Side-chain replacements in a minibinder against a Streptomyces SnoaL-like domain-containing protein

Target sequence: MSDPCVSRSESSYRDVQEAAFRRVCDAMGSHDLDALVSVYTEDVHFVDKTLRWDLHGRDELRDHFGLWFAATSRLGMSALDRVHAAGRAAFLWRTFGTVLSGQRFDVPGTSLFTFTAAGQISHETVQWNLADLPDQAARDMGLRPAAASELFVAPVANGRGTEAARLVERHRARRKGIPEHHQG

Starting 70-residue binder: MTLREVIFRVLELFRETAEKQKDSMSEGEKAEFRKNARQFLGVLIVLAIEAGEDITEEEVQELYDSLPEV

Backbone model:
Amino acid sequence: MSDPCVSRSESSYRDVQEAAFRRVCDAMGSHDLDALVSVYTEDVHFVDKTLRWDLHGRDELRDHFGLWFAATSRLGMSALDRVHAAGRAAFLWRTFGTVLSGQRFDVPGTSLFTFTAAGQISHETVQWNLADLPDQAARDMGLRPAAASELFVAPVANGRGTEAARLVERHRARRKGIPEHHQG
Amino acid sequence: MTLREVIFRVLELFRETAEKQKDSMSEGEKAEFRKNARQFLGVLIVLAIEAGEDITEEEVQELYDSLPEV
Repeated sequence: MSDPCVSRSESSYRDVQEAAFRRVCDAMGSHDLDALVSVYTEDVHFVDKTLRWDLHGRDELRDHFGLWFAATSRLGMSALDRVHAAGRAAFLWRTFGTVLSGQRFDVPGTSLFTFTAAGQISHETVQWNLADLPDQAARDMGLRPAAASELFVAPVANGRGTEAARLVERHRARRKGIPEHHQG
Repeated sequence: MTLREVIFRVLELFRETAEKQKDSMSEGEKAEFRKNARQFLGVLIVLAIEAGEDITEEEVQELYDSLPEV
């Protein structure tokens, strides 16, 4: 007879949870949206506390990850640390890649997962620091972080949003100033 | 899907979020939501322009004006 103790060992649910997270990471790395949503239950509840997005079901989750897939040429995710418990886990991760502009990003964040007995994710709450995105964009544009933060978070009511567009237009114009007749 | 299309989908998500949550947010949470939504939108706009999307200065202002009020 099998041992009727507290259940499988800690390594049992740990292994299941690690496998689920690895499947998410693999799907993100291959831009495989079908594989990604299959790790979640059909009625999954996904909450991004940073953006306050509250998503229900695989269809809404597909729309969410689809935006990230559409915005990136390369996308990856890996664990930095984790804590496992029966039916739940917390992962400290980094999400990284290259957006379609060619700009690279590397954003740390955290996820709190709830798992079904079958090992699928039924709930995920995500939190990350939104300021990391403009800070990284500013470095690529040669701006100091304070200037980028001011540029991106300046009150829209003051029309400061057009400053971001002007800055990018100046950058674009510098690229166009490169002579074309050099092609050889 | 283009980054311009991503921007419009993101705006829809923020409008839905505001509709569902603004009455339950504290003043501090509203301020944080406004800041985060502007910042996320701003990053997406910059990235779209860098990727070659034809977004005019007038359109940038219209996009920011489209963010929901909370």

The site on the target combined a strand segment around Arg52 and Trp53, a largely nonpolar patch including Leu130, Leu133 and Pro134, and a helix bearing Arg166, Arg172 and Arg175. The binder's first helix lay against Arg52, Trp53 and Leu67 of the target, its second crossed the nonpolar patch, and its third reached target Val156 and Arg166. All structures were modeled, so every binding effect below is a prediction and none was measured. Each round altered the best design so far, called the template.

In round 1, grafting E29Q and F33Q onto the template greatly loosened its predicted grip. Binder Phe33 had packed against target Arg52, which Glu29 only grazed. The variant had no reliable pose. Losing an aromatic face and a negative charge near the arginine could both have mattered, but the effects were not separated.

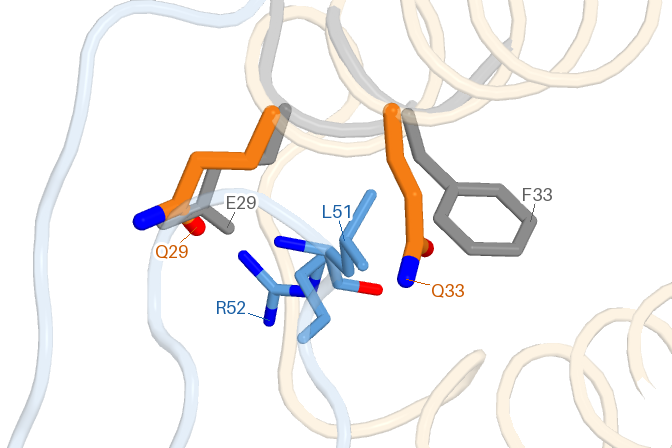
E29Q and F33Q overlaid on the template pose near target Leu51 and Arg52, with old side chains gray, new ones orange and target residues blue. Each close-up shows one of several predicted models, with close polar atoms joined by dashes; only those that persist from model to model count as bonds in the text.

In round 2, the modeled grip of the Q21V and E50D variant weakened sharply. Binder Gln21 had hydrogen-bonded to both the backbone and side chain of target Arg52, and Glu50 had formed a salt bridge with target Arg175. No dependable pose emerged. Valine's side chain cannot form hydrogen bonds and aspartate has less reach than glutamate, so either replacement could have been responsible.

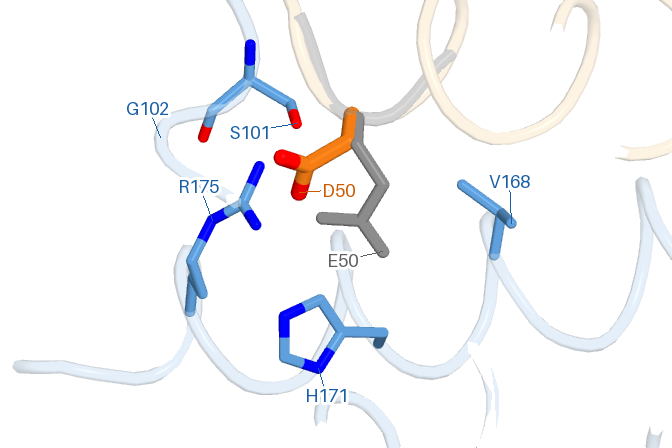
E50D overlaid on the template pose near target Ser101, Val168 and Arg175.

As for N36W in round 3, the binder was predicted to bind far worse. Asn36, in its second helix, had hydrogen-bonded to the backbone of target Thr50 and rested against Leu130. The variant could not be placed with confidence, suggesting that a bulky indole was a poor substitute for the small amide.

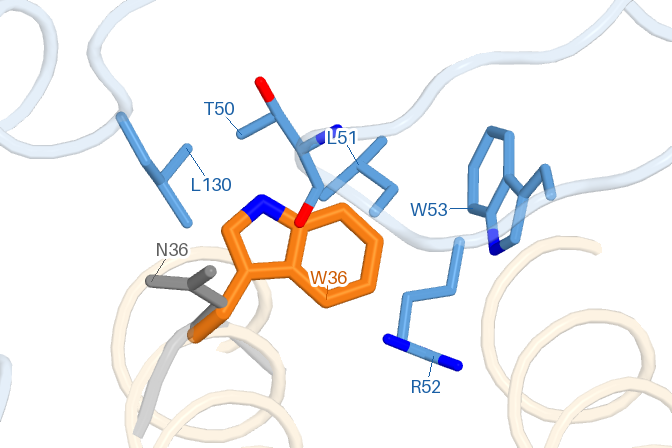
N36W overlaid on the template pose near target Thr50, Leu51 and Leu130.

In round 4, the computed interface after Q21S and E50H was much less stable, and its pose was uncertain. Serine was probably too short to reproduce the binder's hydrogen bonds to target Arg52, while histidine lacked the negative charge that had paired with target Arg175. Their separate contributions were unknown.

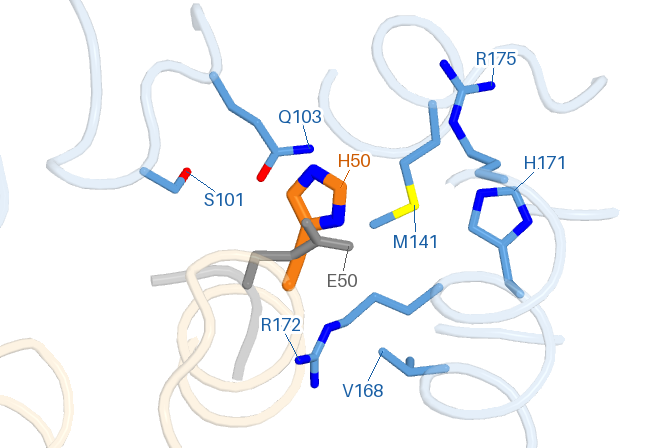
E50H near target Ser101, Val168 and Arg175.

In round 5, introducing D65M left the predicted grip essentially unchanged. Asp65, in the binder's third helix, had only brushed target Val156, and methionine found no lasting partner. Binder Val46 gained a contact with target Met141, without evident benefit. The position appeared peripheral, and the replacement was not kept.

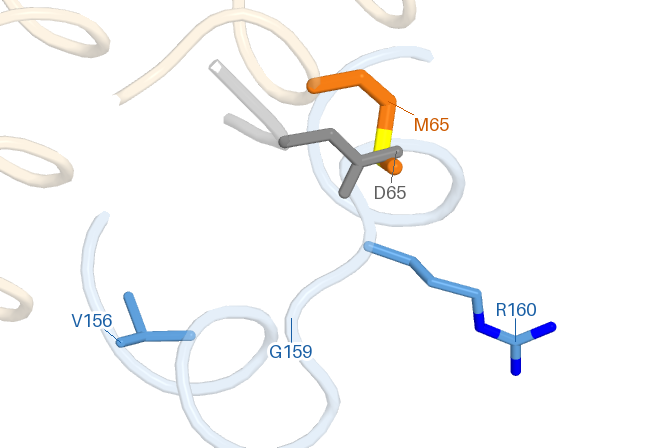
D65M near target Val156, Gly159 and Arg160.

In round 6, the expected grip of the L13Y and D65Y variant loosened greatly, with no trustworthy pose. Binder Leu13 had packed against target Trp53. Since position 65 had tolerated methionine, crowding beside the tryptophan was the likelier cause, although neither tyrosine was tested alone.

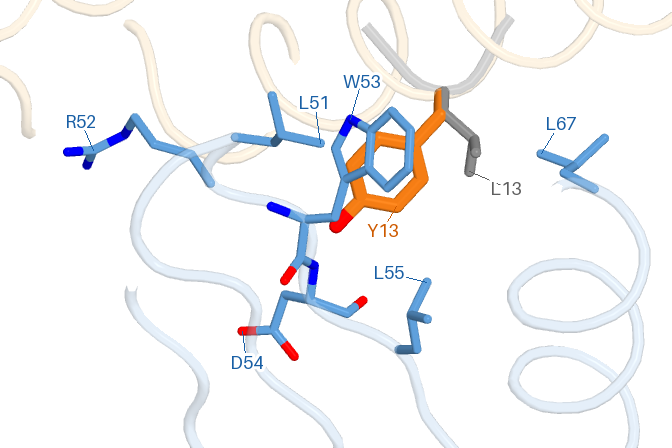
L13Y overlaid on the template pose near target Trp53, Leu55 and Leu67.

With Q39Y in round 7, predicted binding was far worse. Gln39, in the binder's second helix, had lain against target Leu130 and Val153. The model gave no firm placement, perhaps because a rigid ring could not fit where a flexible chain had.

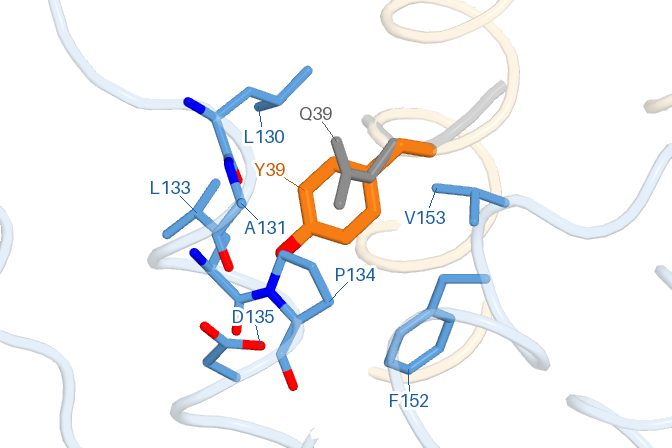
Q39Y overlaid on the template pose near target Leu130, Pro134 and Val153.

In round 8, the modeled interface after I55A was far less stable, again without a reliable pose. Ile55 sat in a binder loop and made no persistent contact with the target, so the contacts did not explain the result. It may have supported the binder's own fold.

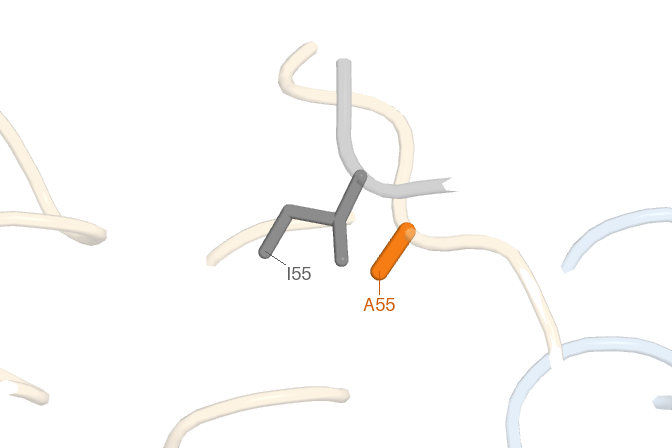
I55A overlaid on the template pose, with no target residue close enough to be drawn.

In round 9, placing F40I on the template greatly weakened its computed hold. Binder Phe40 had nestled among target Leu51, Trp53, Trp68, Trp128, Leu130 and Leu133. The variant's pose was unresolved. Isoleucine retained the nonpolar character but presumably lacked the size and flat shape to fill this aromatic-lined pocket.

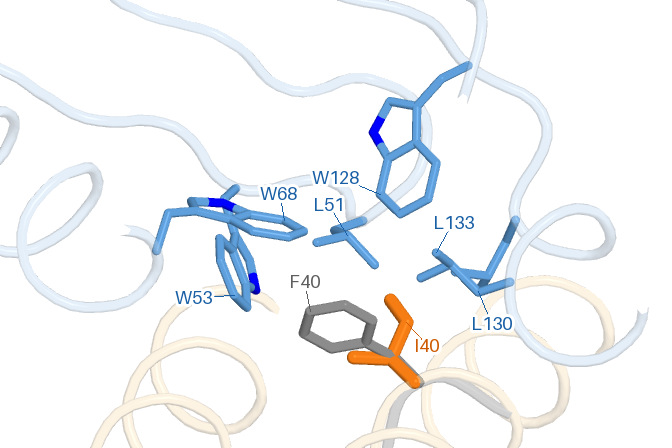
F40I overlaid on the template pose among target Leu51, Trp53, Trp68, Trp128, Leu130 and Leu133.

In round 10, the predicted grip of the F14M and A51I variant fell steeply, and no convincing pose was found. Binder Phe14 had packed against target Leu51 and Trp53, and binder Ala51 against target Leu100 and Ser101. Either the lost ring or the added bulk beside that target loop could have accounted for it.

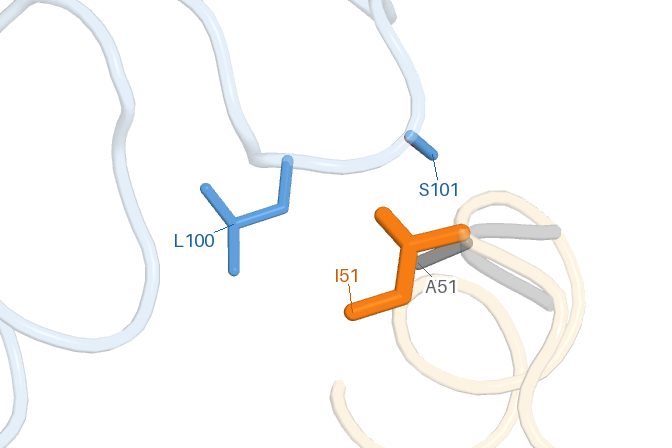
A51I overlaid on the template pose near target Leu100 and Ser101.

As for L13K and Q39M in round 11, the binder was predicted to bind far better. Binder Lys13 kept leucine's contact with target Trp53, presumably through its aliphatic stem. Met39 retained target Leu130 and exchanged Val153 for Ala131 and Pro134. A flexible, nonpolar chain plausibly suited this patch better than either an amide or a tyrosine ring. Among other shifts, binder Val46 traded target Val168 for Met141 and Leu151. Neither replacement could be credited alone, and both were carried into the new template.

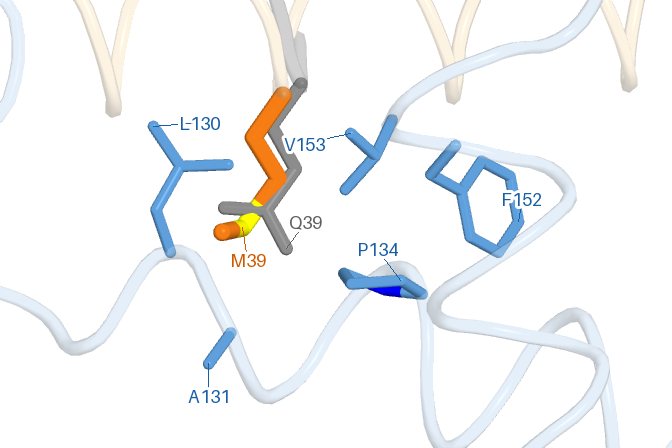
Q39M near target Leu130, Ala131, Pro134 and Val153.

In round 12, the modeled interface after V43F was about as stable as before. Like valine, binder Phe43 touched target Leu133 and Pro134, but it reached Ala137 in place of Phe152. Binder Phe40 lost target Leu133, and Val46 lost target Leu151. The ring appeared to redistribute the packing without improving it, and valine was retained.

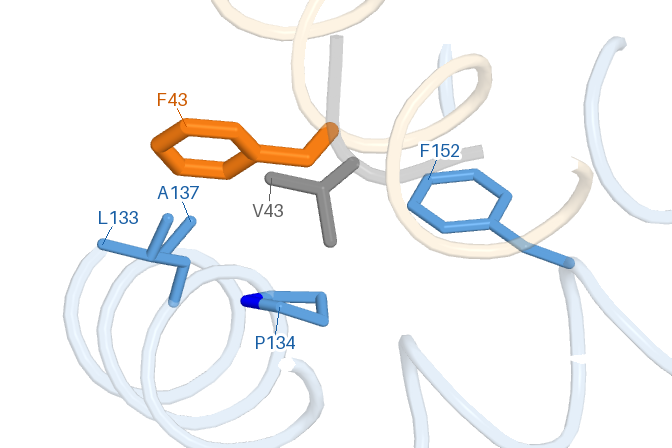
V43F near target Leu133, Pro134, Ala137 and Phe152.

In round 13, grafting V6R and E29R onto the template greatly loosened its predicted grip. Binder Arg6 packed against target Gly66, Leu67 and Ala70, more than valine had, but Arg29 brought a positive charge close to target Arg52. The pose shifted, and binder Met1, Leu3 and Arg9 each lost a contact. Repulsion was a plausible cause, though Arg6 might also have displaced the first helix.

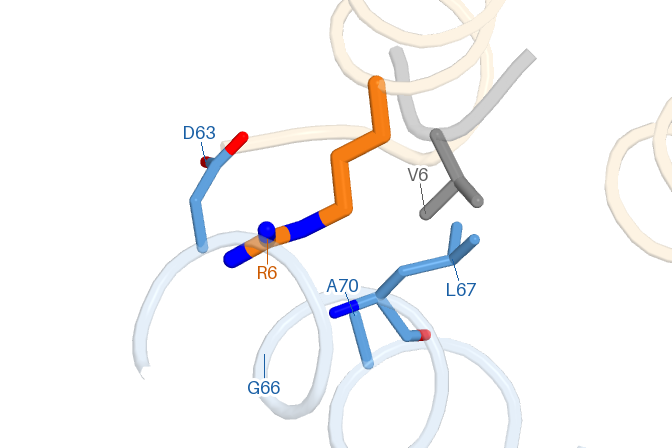
V6R near target Gly66, Leu67 and Ala70.

In round 14, the computed grip of the Q21D variant loosened. Binder Asp21 formed a salt bridge with target Arg52 in place of glutamine's hydrogen bonds, and binder Thr17 picked up a bond to that arginine's backbone. Charge pairing apparently did not compensate for the longer amide, which had engaged backbone and side chain together.

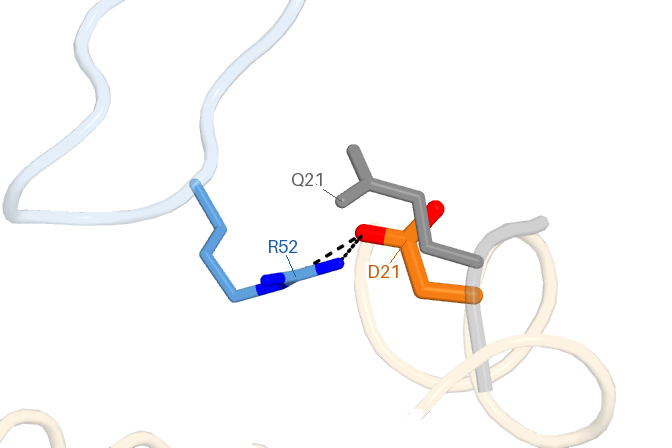
Q21D beside target Arg52.

With Q21H in round 15, the binder was expected to bind far worse. His21 lost the hydrogen bonds to target Arg52 and merely grazed Asp54. Gains elsewhere, including a salt bridge between binder Glu57 and target Arg166, did not offset the change. Hydrogen-bonding ability alone seemed insufficient without glutamine's geometry.

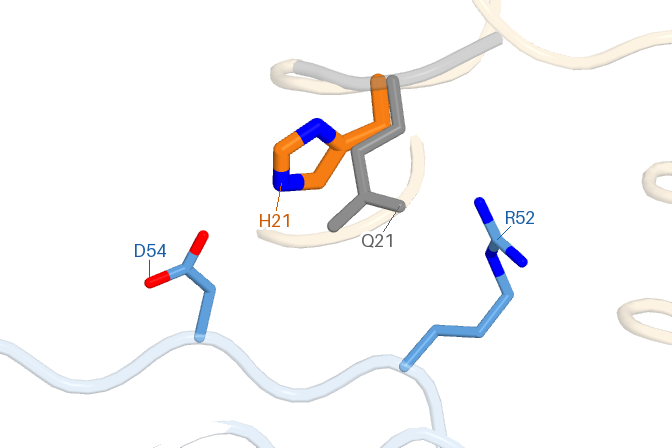
Q21H near target Arg52 and Asp54.

In round 16, the predicted interface after Q21G and V46I was much less stable. Binder Gly21 made no sustained contact, although Thr17 again bonded to the backbone of target Arg52. Binder Ile46 kept target Phe152 but exchanged Met141 and Leu151 for Val168. The earlier results at position 21 implicated glycine, which also tends to destabilize helices, and left the effect of isoleucine unclear.

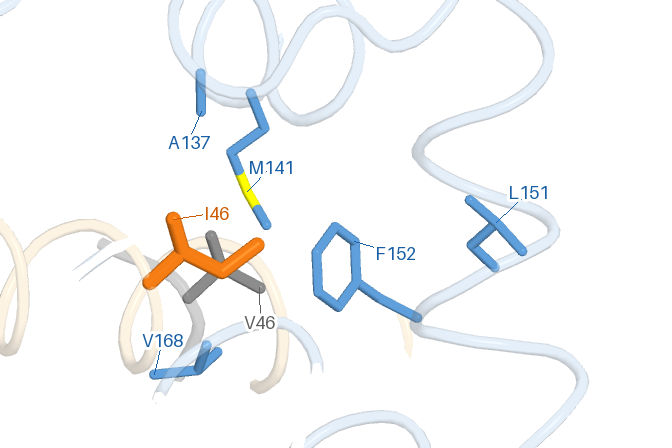
V46I near target Met141, Leu151, Phe152 and Val168.

In round 17, grafting L47Y onto the template improved its predicted grip. Tyr47, in the binder's second helix, packed against target Val99 and Gln103, as leucine had. Elsewhere, binder Leu3 reached target Val99, the Ile49 backbone hydrogen-bonded to target Arg172, and Glu57 touched target Thr162, while Val46 lost target Leu151. The broader ring may have seated the binder better, though its unchanged partners offered no direct explanation. This variant became the template.

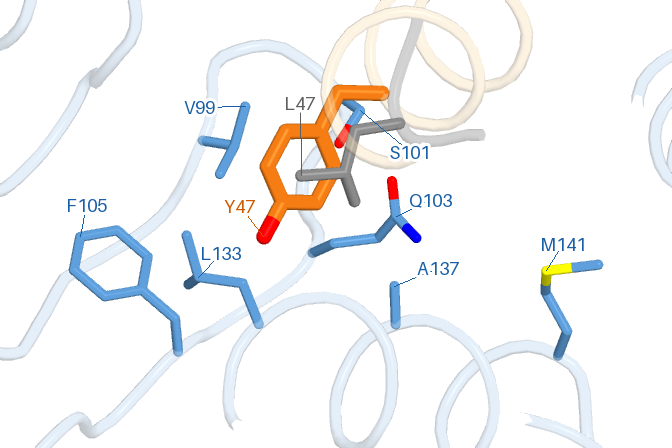
L47Y near target Val99, Gln103 and Phe105.

The best design overall carried L13K, Q39M and L47Y. It had a confidently modeled interface and was predicted to bind far better than the starting binder.

Final sequence: MTLREVIFRVLEKFRETAEKQKDSMSEGEKAEFRKNARMFLGVLIVYAIEAGEDITEEEVQELYDSLPEV

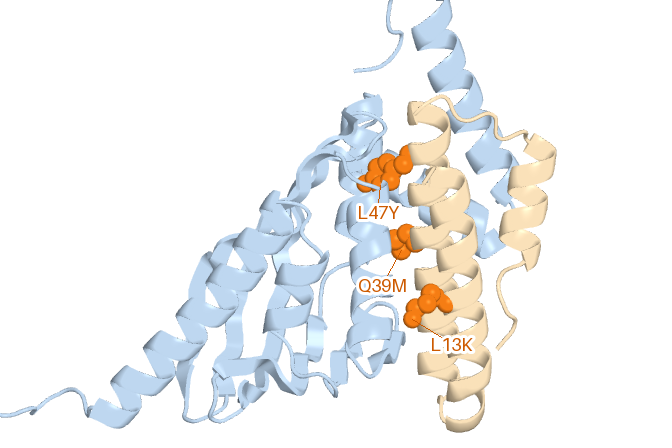
The final complex, with the target pale blue, the binder pale orange and side chains that differ from the start as orange spheres.

The predictions favored a binder with a nonpolar second-helix face held by well-matched polar contacts. That face called for Phe40 against target Leu51, Leu130 and Leu133, and Tyr47 against target Val99 and Gln103, with no advantage to a ring at binder position 43. Flexible chains were favored as a pair, Met39 over target Leu130 and Pro134 and Lys13 beside target Trp53. The preferred polar anchors were the amides of binder Gln21, at target Arg52, and Asn36, at the target Thr50 backbone. On weaker evidence from paired replacements, the models also favored keeping binder Phe14, Phe33, Ala51 and the Glu50 salt bridge to target Arg175. They disfavored bulky rings at binder positions 36 and 39, a smaller side chain at 40 or 55, every tested substitute for Gln21 and, less certainly, tyrosine at 13 or a positive charge near target Arg52.